The starting design is an antibody Fv that sits against a mostly helical face of an LpdD-like chaperone-like domain-containing protein from Paenibacillus sp. CAA11.

Target sequence: MSRFEDLKLEVHQVGQDMLFLLTGGKSHIGAATTAYLTDGVVHVHTSSVPGHKEYTLTAELARKAASALGTTVTVIMGIHYDHLGMDDIEEIAWRTAELMNGYLMN

Starting design: VH: QVQLVQSGAEVKKPGASVKVSCKASGYSSRIHGIHWVRQAPGQRLEWMGWIKKYDDKIKYSQKFQGRVTITRDTSASTAYMELSSLRSEDTAVYYCAGESASGAALGAMDYWGQGTLVTVSS VL: DIQMTQSPSTLSASVGDRVTITCRASQSIKKFLAWYQQKPGKAPKLLIYDANFLQSGVPSRFSGSGSGTEFTLTISSLQPDDFATYYCQQSFQSTLTFGQGTKVEIK

The predicted pose of the binder on its target:
């Protein structure tokens, strides 16, 4: 059993666009990325809280989701756990990507 | 740098088994899954199965189910593929391949071993 | 299993040509498609993932497009290093499959 099994993805529609919220542990918003398409090219803008760089996957996931869905998306991460090592940070990255990919595959 | 180094070429008789090793060196934590892919001479790439890093879930190609066993030794950063009941059509180069650590590029194999030639002849 | 069919099987081209290779899936794989380059005696090299994202270190003359069941790899101006066999691969199912390959040969 992974200590990160409480990681979850919430999905909200904003008209034709999508908002994705990834949370886990003592949830504190650390980063958000909006991705949008112009002439088939995906553009991203990221806002981050200082000191939260271990969870800054929002750009990668937002770019992928916008490309896959063909629409504007915002991905927000509010993930916080105490005493993370490097292996833990990589597991969180993998599990959040798995959640997004699972959604995009449906 | 992640490198995947495979065991050497093998010659086997029909009905035998072969076990190919794949050792990850460098930052082995950067690989979330090890895939096994084979290629017979002049033929397409053929996916055999994979093992995931974090939950040890294993998936096998239907074609190889029952003959292939994929395992991992995390203390040695090594994955193994064993193929049993070998036939002449199992003559191929066997590759191990790794997905990147991010997981966002699901199933894309960014790191490849050098390949292991397995020859099955009577 | 999802069957992946490439066309053409073999393509003759000259340096400088625009080369287009297609890949068809037997059912929708959305954008879960990768492209690989393989030279004789070498392991495959990842070029494109998620249908249209270029892998790091891959020249910008390579591009990918498509969604659903139809996908294209394009080489905008063929270089001598690009004569190779190209494979598509789906990862939409938990059981992955490759196309049969497209060999790009010198004309």
């Amino acid at each position: 059993m992974s200590r990160f099994e409480d990681l979850k993805l919430e999905v909200h529609q904003v008209g034709q666009d999508m908002l994705f919220l990834l949370t886990g542990g003592k949830s504190h918003i650390g980063a958000a990325t909006t991705a949008y398409l112009t002439d088939g090219v995906v553009h991203v803008h990221t806002s981050s809280v200082p000191g939260h760089k271990e969870y800054t996957l929002t750009a990668e996931l937002a770019r992928k989701a916008a490309s896959a869905l063909g629409t504007t998306v915002t991905v927000i991460m509010g993930i916080h756990y105490d005493h993370l090592g490097m292996d833990d940070i990589e597991e969180i990255a993998w599990r959040t990507a798995e959640l997004m990919n699972g959604y995009l595959m449906n | 740098q992640v490198q995947l180094v495979q065991s050497g070429a093998e010659v086997k008789k029909p009905g035998a088994s072969v076990k190919v090793s794949c050792k990850a060196s460098g930052y082995s934590s950067r690989i979330h899954g090890i895939h096994w892919v084979r290629q017979a001479p002049g033929q397409r790439l053929e996916w055999m199965g994979w093992i995931k890093k974090y939950d040890d879930k294993i998936k096998y190609s239907q074609k190889f189910q029952g003959r292939v066993t994929i395992t991992r030794d995390t203390s040695a950063s090594t994955a193994y593929m064993e193929l049993s009941s070998l036939r002449s059509e199992d003559t191929a180069v066997y590759y191990c391949a790794g997905e990147s650590a991010s997981g966002a590029a699901l199933g894309a194999m960014d790191y490849w071993g050098q390949g292991t030639l397995v020859t099955v002849s009577s | 299993d999802i069957q992946m069919t490439q066309s053409p099987s073999t393509l003759s081209a000259s340096v400088g040509d625009r080369v287009t290779i297609t890949c068809r899936a037997s059912q929708s794989i959305k954008k879960f498609l990768a492209w690989y380059q393989q030279k004789p005696g070498k392991a495959p090299k990842l070029l494109i993932y998620d249908a249209n994202f270029l892998q790091s270190g891959v020249p910008s003359r390579f591009s990918g497009s498509g969604s659903g069941t139809e996908f294209t790899l394009t080489i905008s101006s063929l270089q001598p290093d690009d004569f190779a066999t190209y494979y598509c691969q789906q990862s939409f199912q938990s059981t992955l499959t490759f196309g049969q390959g497209t060999k790009v040969e010198i004309k």

Numbering runs sequentially along each chain, and binder residues are labelled heavy or light. The heavy chain covers the target's Glu90, Trp94 and Glu98, while the light chain meets its Lys64, Ser67, Leu104 and Met105. Each candidate is built from and compared with the parent sequence, the best design so far. All structures and binding effects here, however plausible, are computed rather than measured.

## Candidate 1

Due to tyrosine in place of light Phe32 and glutamate in place of light Asp50, the predicted interaction is severely undermined. In the parent, Phe32 lies against the target's Leu104 and Met105, and Asp50 forms a salt bridge with its Lys64. The candidate finds no reliable pose, and either swap could be responsible.

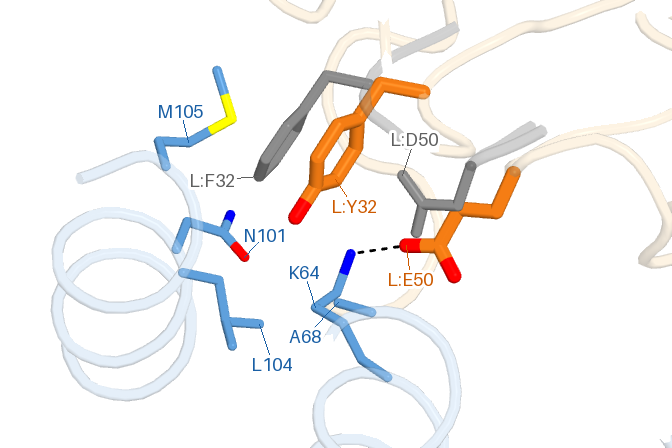
Light Tyr32 and Glu50 near target Lys64, Leu104 and Met105, with old side chains gray, new ones orange and target residues blue. Each close-up shows one of several predicted models, with close polar atoms joined by dashes; the text counts only contacts that most of the models share.

## Candidate 2

With tyrosine in place of heavy Arg30 and arginine in place of heavy Tyr54, predicted affinity declines. Tyr30 rests more fully on the target's Glu90. Arg54 pairs with its Glu98, but gives up tyrosine's contact with Trp94 and brings positive charge near Arg95, which may outweigh the gains.

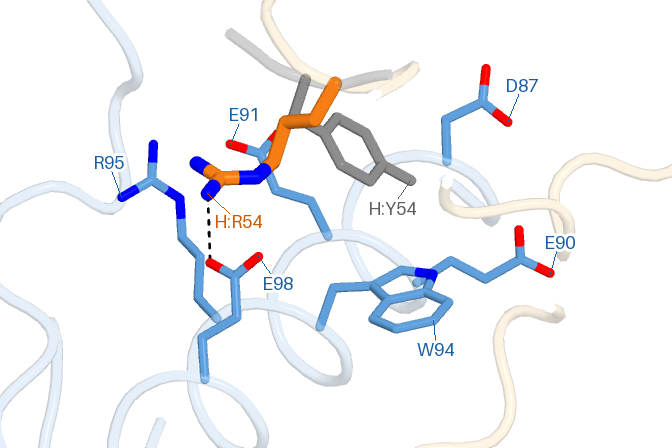
Arginine in place of heavy Tyr54, near target Glu91, Trp94, Arg95 and Glu98.

## Candidate 3

If phenylalanine goes in place of both heavy Ser102 and light Lys31, and serine in place of light Phe32, the target is expected to find the antibody a much looser partner. No dependable pose emerges. Lys31's hydrogen bond to target Ser67 and Phe32's hydrophobic contacts are plausible losses, and a bulky ring at 102 may not fit.

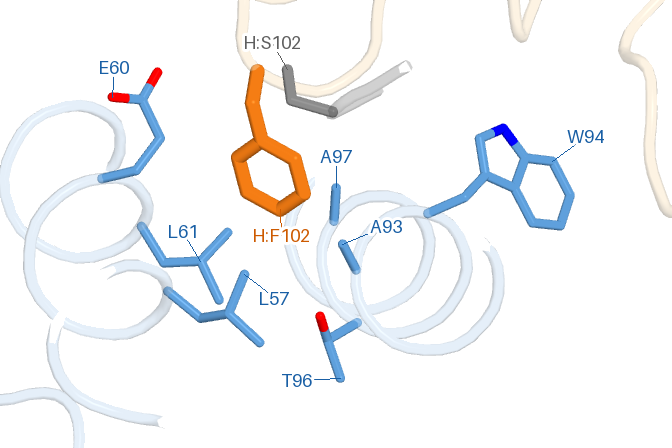
Phenylalanine in place of heavy Ser102, near target Glu60, Ala93, Trp94 and Ala97.

## Candidate 4

Due to glutamate in place of light Lys31, the modelled interaction is greatly weakened. Lysine lies along the target's Ser67 and hydrogen-bonds to it, whereas the glutamate variant has no convincing pose. This lone swap suggests that lysine's reach or positive charge matters.

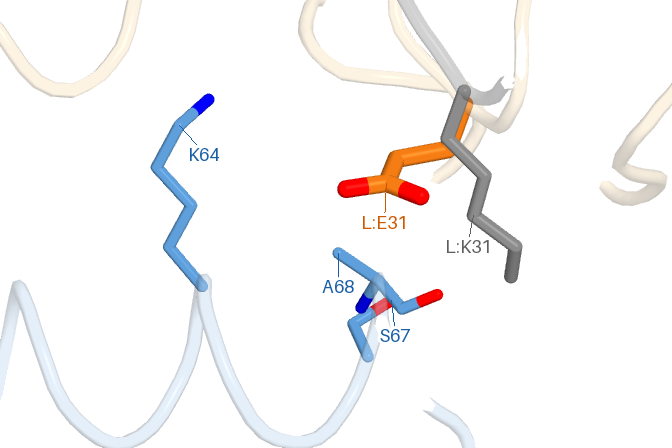
Glutamate in place of light Lys31, near target Lys64, Ser67 and Ala68.

## Candidate 5

For the variant with valine in place of light Phe32, computed affinity falls sharply. Valine keeps no consistent contact where the ring covered target Leu104 and Met105, and heavy Leu106 loses touch with target Asn101. Being hydrophobic is apparently not enough without phenylalanine's size and shape.

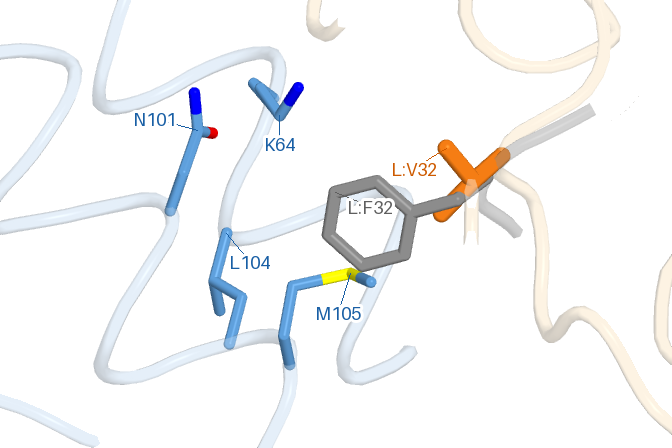
Valine in place of light Phe32, near target Asn101, Leu104 and Met105.

## Candidate 6

With phenylalanine in place of heavy Ser29, serine in place of heavy His32 and methionine in place of heavy Ala104, the target is predicted to find a tighter partner. Met104 keeps the backbone hydrogen bond to target Lys64 and adds packing against Glu60, Leu61, Lys64 and Ala97. Positions 29 and 32 loosen their hold on target Glu90, while heavy Tyr54 gains a backbone hydrogen bond to target Arg95. Methionine's long, flexible side chain is a plausible contributor, though its effect is not isolated. All three swaps enter the parent sequence.

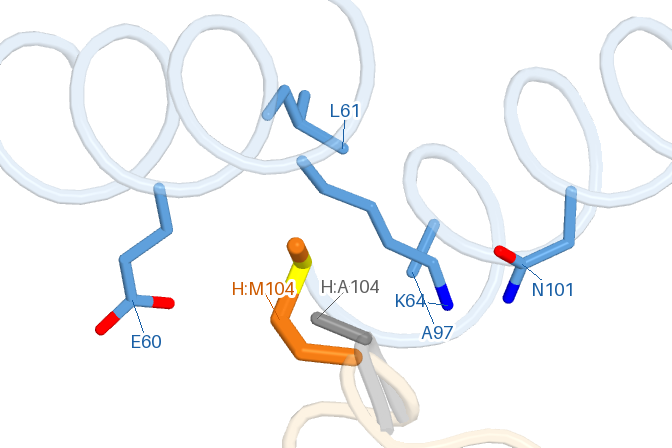
Methionine in place of heavy Ala104, near target Glu60, Leu61, Lys64 and Ala97.

## Candidate 7

With asparagine in place of heavy Gly103, the predicted interaction is essentially undisturbed. Glycine's backbone hydrogen bond to target Asn101 disappears without a stable replacement, so it seems dispensable. The parent sequence stays.

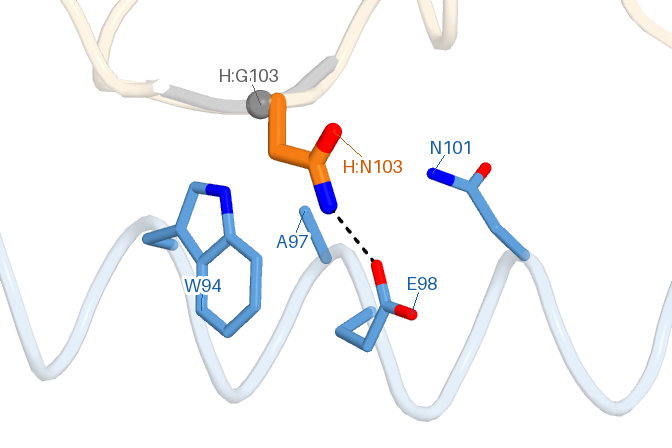
Asparagine in place of heavy Gly103, near target Trp94, Ala97 and Asn101.

## Candidate 8

For the variant with threonine in place of heavy Arg30, modelled affinity declines. In the current parent, arginine forms a salt bridge with the target's Glu90. Short, neutral threonine only grazes that residue, which probably explains the drop.

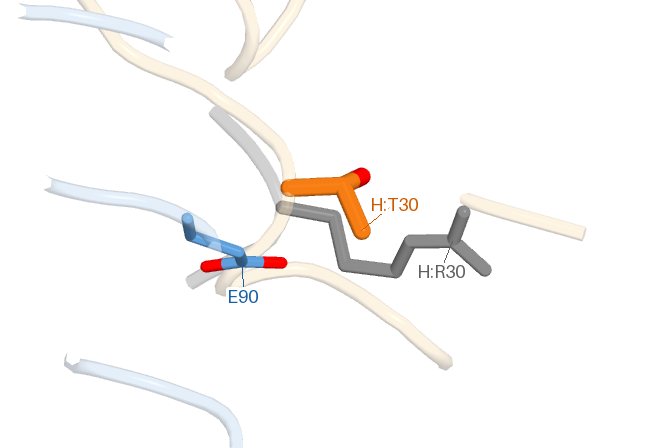
Threonine in place of heavy Arg30, beside target Glu90.

## Candidate 9

Given isoleucine in place of heavy Tyr54, threonine in place of heavy Ser102 and leucine in place of heavy Gly103, the antibody is expected to be a far looser partner. It has no trustworthy pose. Removing the ring that lay on target Glu91 and Trp94 may hurt, as may enlarging two neighbouring loop residues.

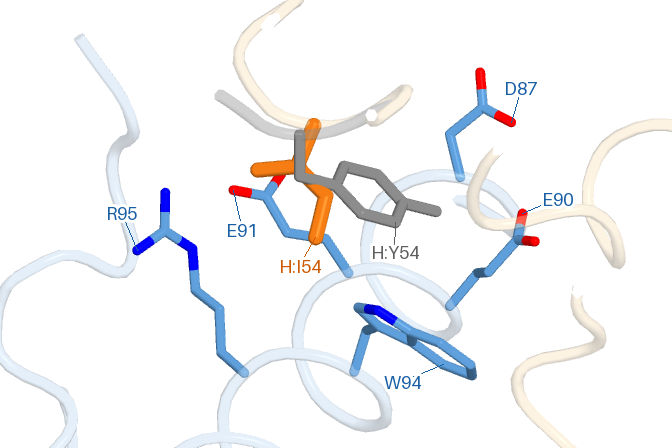
Isoleucine in place of heavy Tyr54, near target Glu91, Trp94 and Arg95.

## Candidate 10

Due to asparagine in place of heavy Arg30, phenylalanine in place of heavy Ser32 and arginine in place of light Lys30, the computed interaction suffers badly. The salt bridge to target Glu90 goes, while heavy position 32 still touches target Trp94. Light Lys30 hydrogen-bonded to the target backbone at Leu104, Met105 and Asn106, but arginine holds only Leu104. These polar losses may add up.

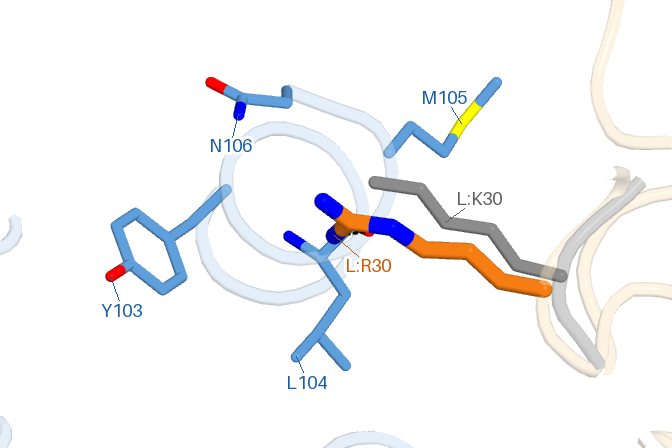
Arginine in place of light Lys30, near target Leu104, Met105 and Asn106.

## Candidate 11

With isoleucine in place of both heavy Arg30 and light Phe32, predicted affinity drops steeply. No reliable pose is found. Isoleucine cannot pair with target Glu90 and lacks a flat ring for Leu104 and Met105, echoing the single swaps at both positions.

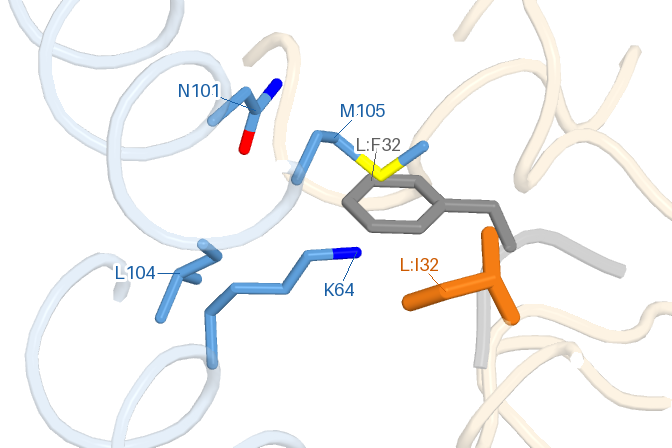
Isoleucine in place of light Phe32, near target Leu104 and Met105.

## Candidate 12

If arginine is engineered in place of heavy Lys52, the target is expected to find a tighter partner. In this parent, lysine only brushes the target's Trp94 and Glu98. Arginine lies against the first and forms a salt bridge with the second, probably helped by its longer reach and flat, charged tip. The swap is carried forward.

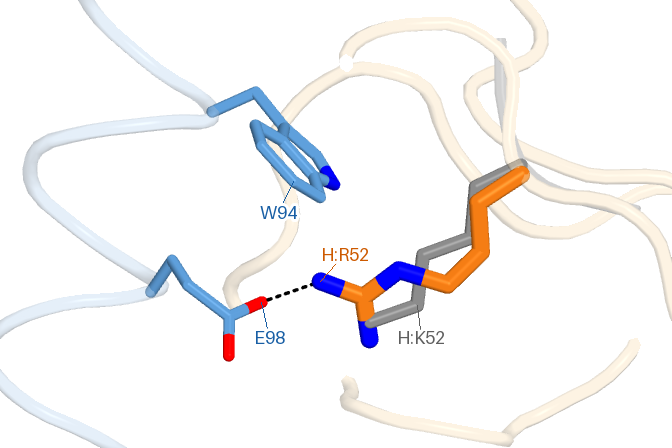
Arginine in place of heavy Lys52, beside target Trp94 and Glu98.

## Candidate 13

With serine in place of heavy Gly103, the modelled interaction is about unchanged. The backbone bond to target Asn101 again goes at little apparent cost, while light Phe53 picks up contact with target Lys64. The parent keeps glycine.

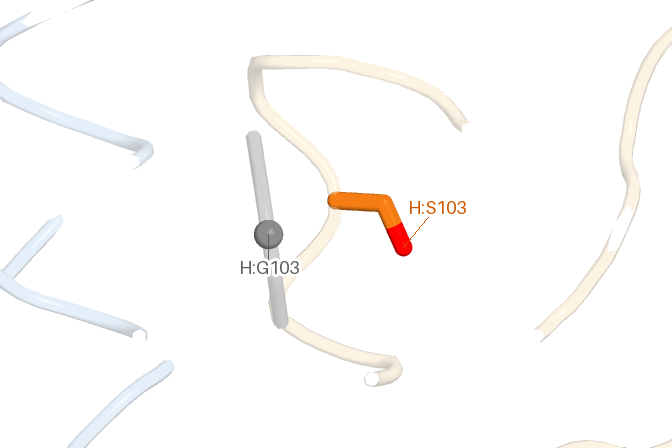
Serine in place of heavy Gly103, with the old binder overlaid on the new pose and no target residue close enough to draw.

## Candidate 14

For the variant with asparagine in place of heavy Gly103 and valine in place of light Asn52, predicted affinity improves. Asn103 trades the bond to target Asn101 for a glancing contact with Glu60, and light position 52 skims target Ser67 as before, so neither explains the gain directly. The loop may settle differently, since heavy Ala101 now meets target Ala93 and Trp94, and heavy Met104 reaches target Leu57. Asparagine alone was neutral in an earlier parent, leaving the credit uncertain. Both swaps are kept.

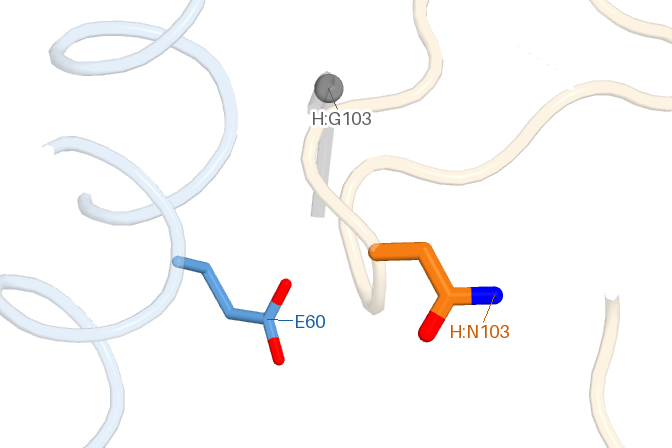
Asparagine in place of heavy Gly103, near target Glu60, with the old binder overlaid on the new pose.

## Candidate 15

With valine in place of heavy Arg52, glycine in place of heavy Ser102 and aspartate in place of heavy Asn103, the antibody is predicted to be a much looser partner. It lacks a credible pose. Valine cannot reproduce arginine's hold on target Trp94 and Glu98, aspartate may repel target Glu60, and glycine may slacken the loop.

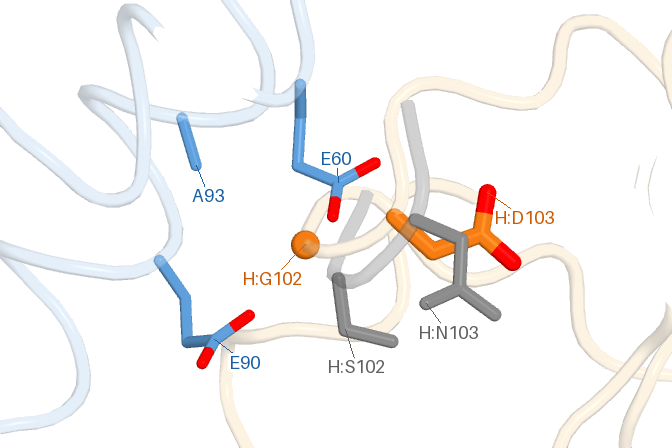
Heavy Asp103 and Gly102 near target Glu60, Glu90 and Ala93, with the variant overlaid on the earlier design's pose.

## What the target favors

Candidate 14 is the best overall, with a confidently modelled interface and far better predicted binding than the start. It carries heavy Phe29, Ser32, Arg52, Asn103 and Met104, and light Val52.

Final design: VH: QVQLVQSGAEVKKPGASVKVSCKASGYSFRISGIHWVRQAPGQRLEWMGWIRKYDDKIKYSQKFQGRVTITRDTSASTAYMELSSLRSEDTAVYYCAGESASNMALGAMDYWGQGTLVTVSS VL: DIQMTQSPSTLSASVGDRVTITCRASQSIKKFLAWYQQKPGKAPKLLIYDAVFLQSGVPSRFSGSGSGTEFTLTISSLQPDDFATYYCQQSFQSTLTFGQGTKVEIK

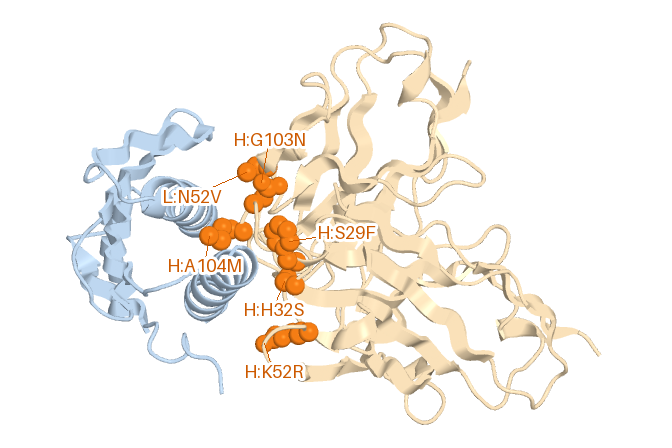
The final complex, with the target pale blue, the binder pale orange and side chains that differ from the start as orange spheres.

The predictions favor surrounding the target's Trp94 with heavy Arg52, Tyr54 and Leu106, with Arg52 also pairing with target Glu98. They favor arginine at heavy 30, probably for its charge near target Glu90, although that salt bridge is not seen in every model. Met104, gained alongside other swaps, supplies a long hydrophobic side chain for the target's Leu57, Leu61 and Ala97.

On the light chain, the favored arrangement is Phe32 against target Leu104 and Met105, Lys31 at target Ser67, Lys30 at the target's terminal backbone, and Asp50 opposite target Lys64.

The clearest things to avoid are shrinking light Phe32, reversing the charge of light Lys31 and making heavy Arg30 short and neutral. Positive charge near target Arg95 and negative charge near target Glu60 are also suspect, though tested only in combination. Heavy 103 is more forgiving, accepting glycine, serine or asparagine.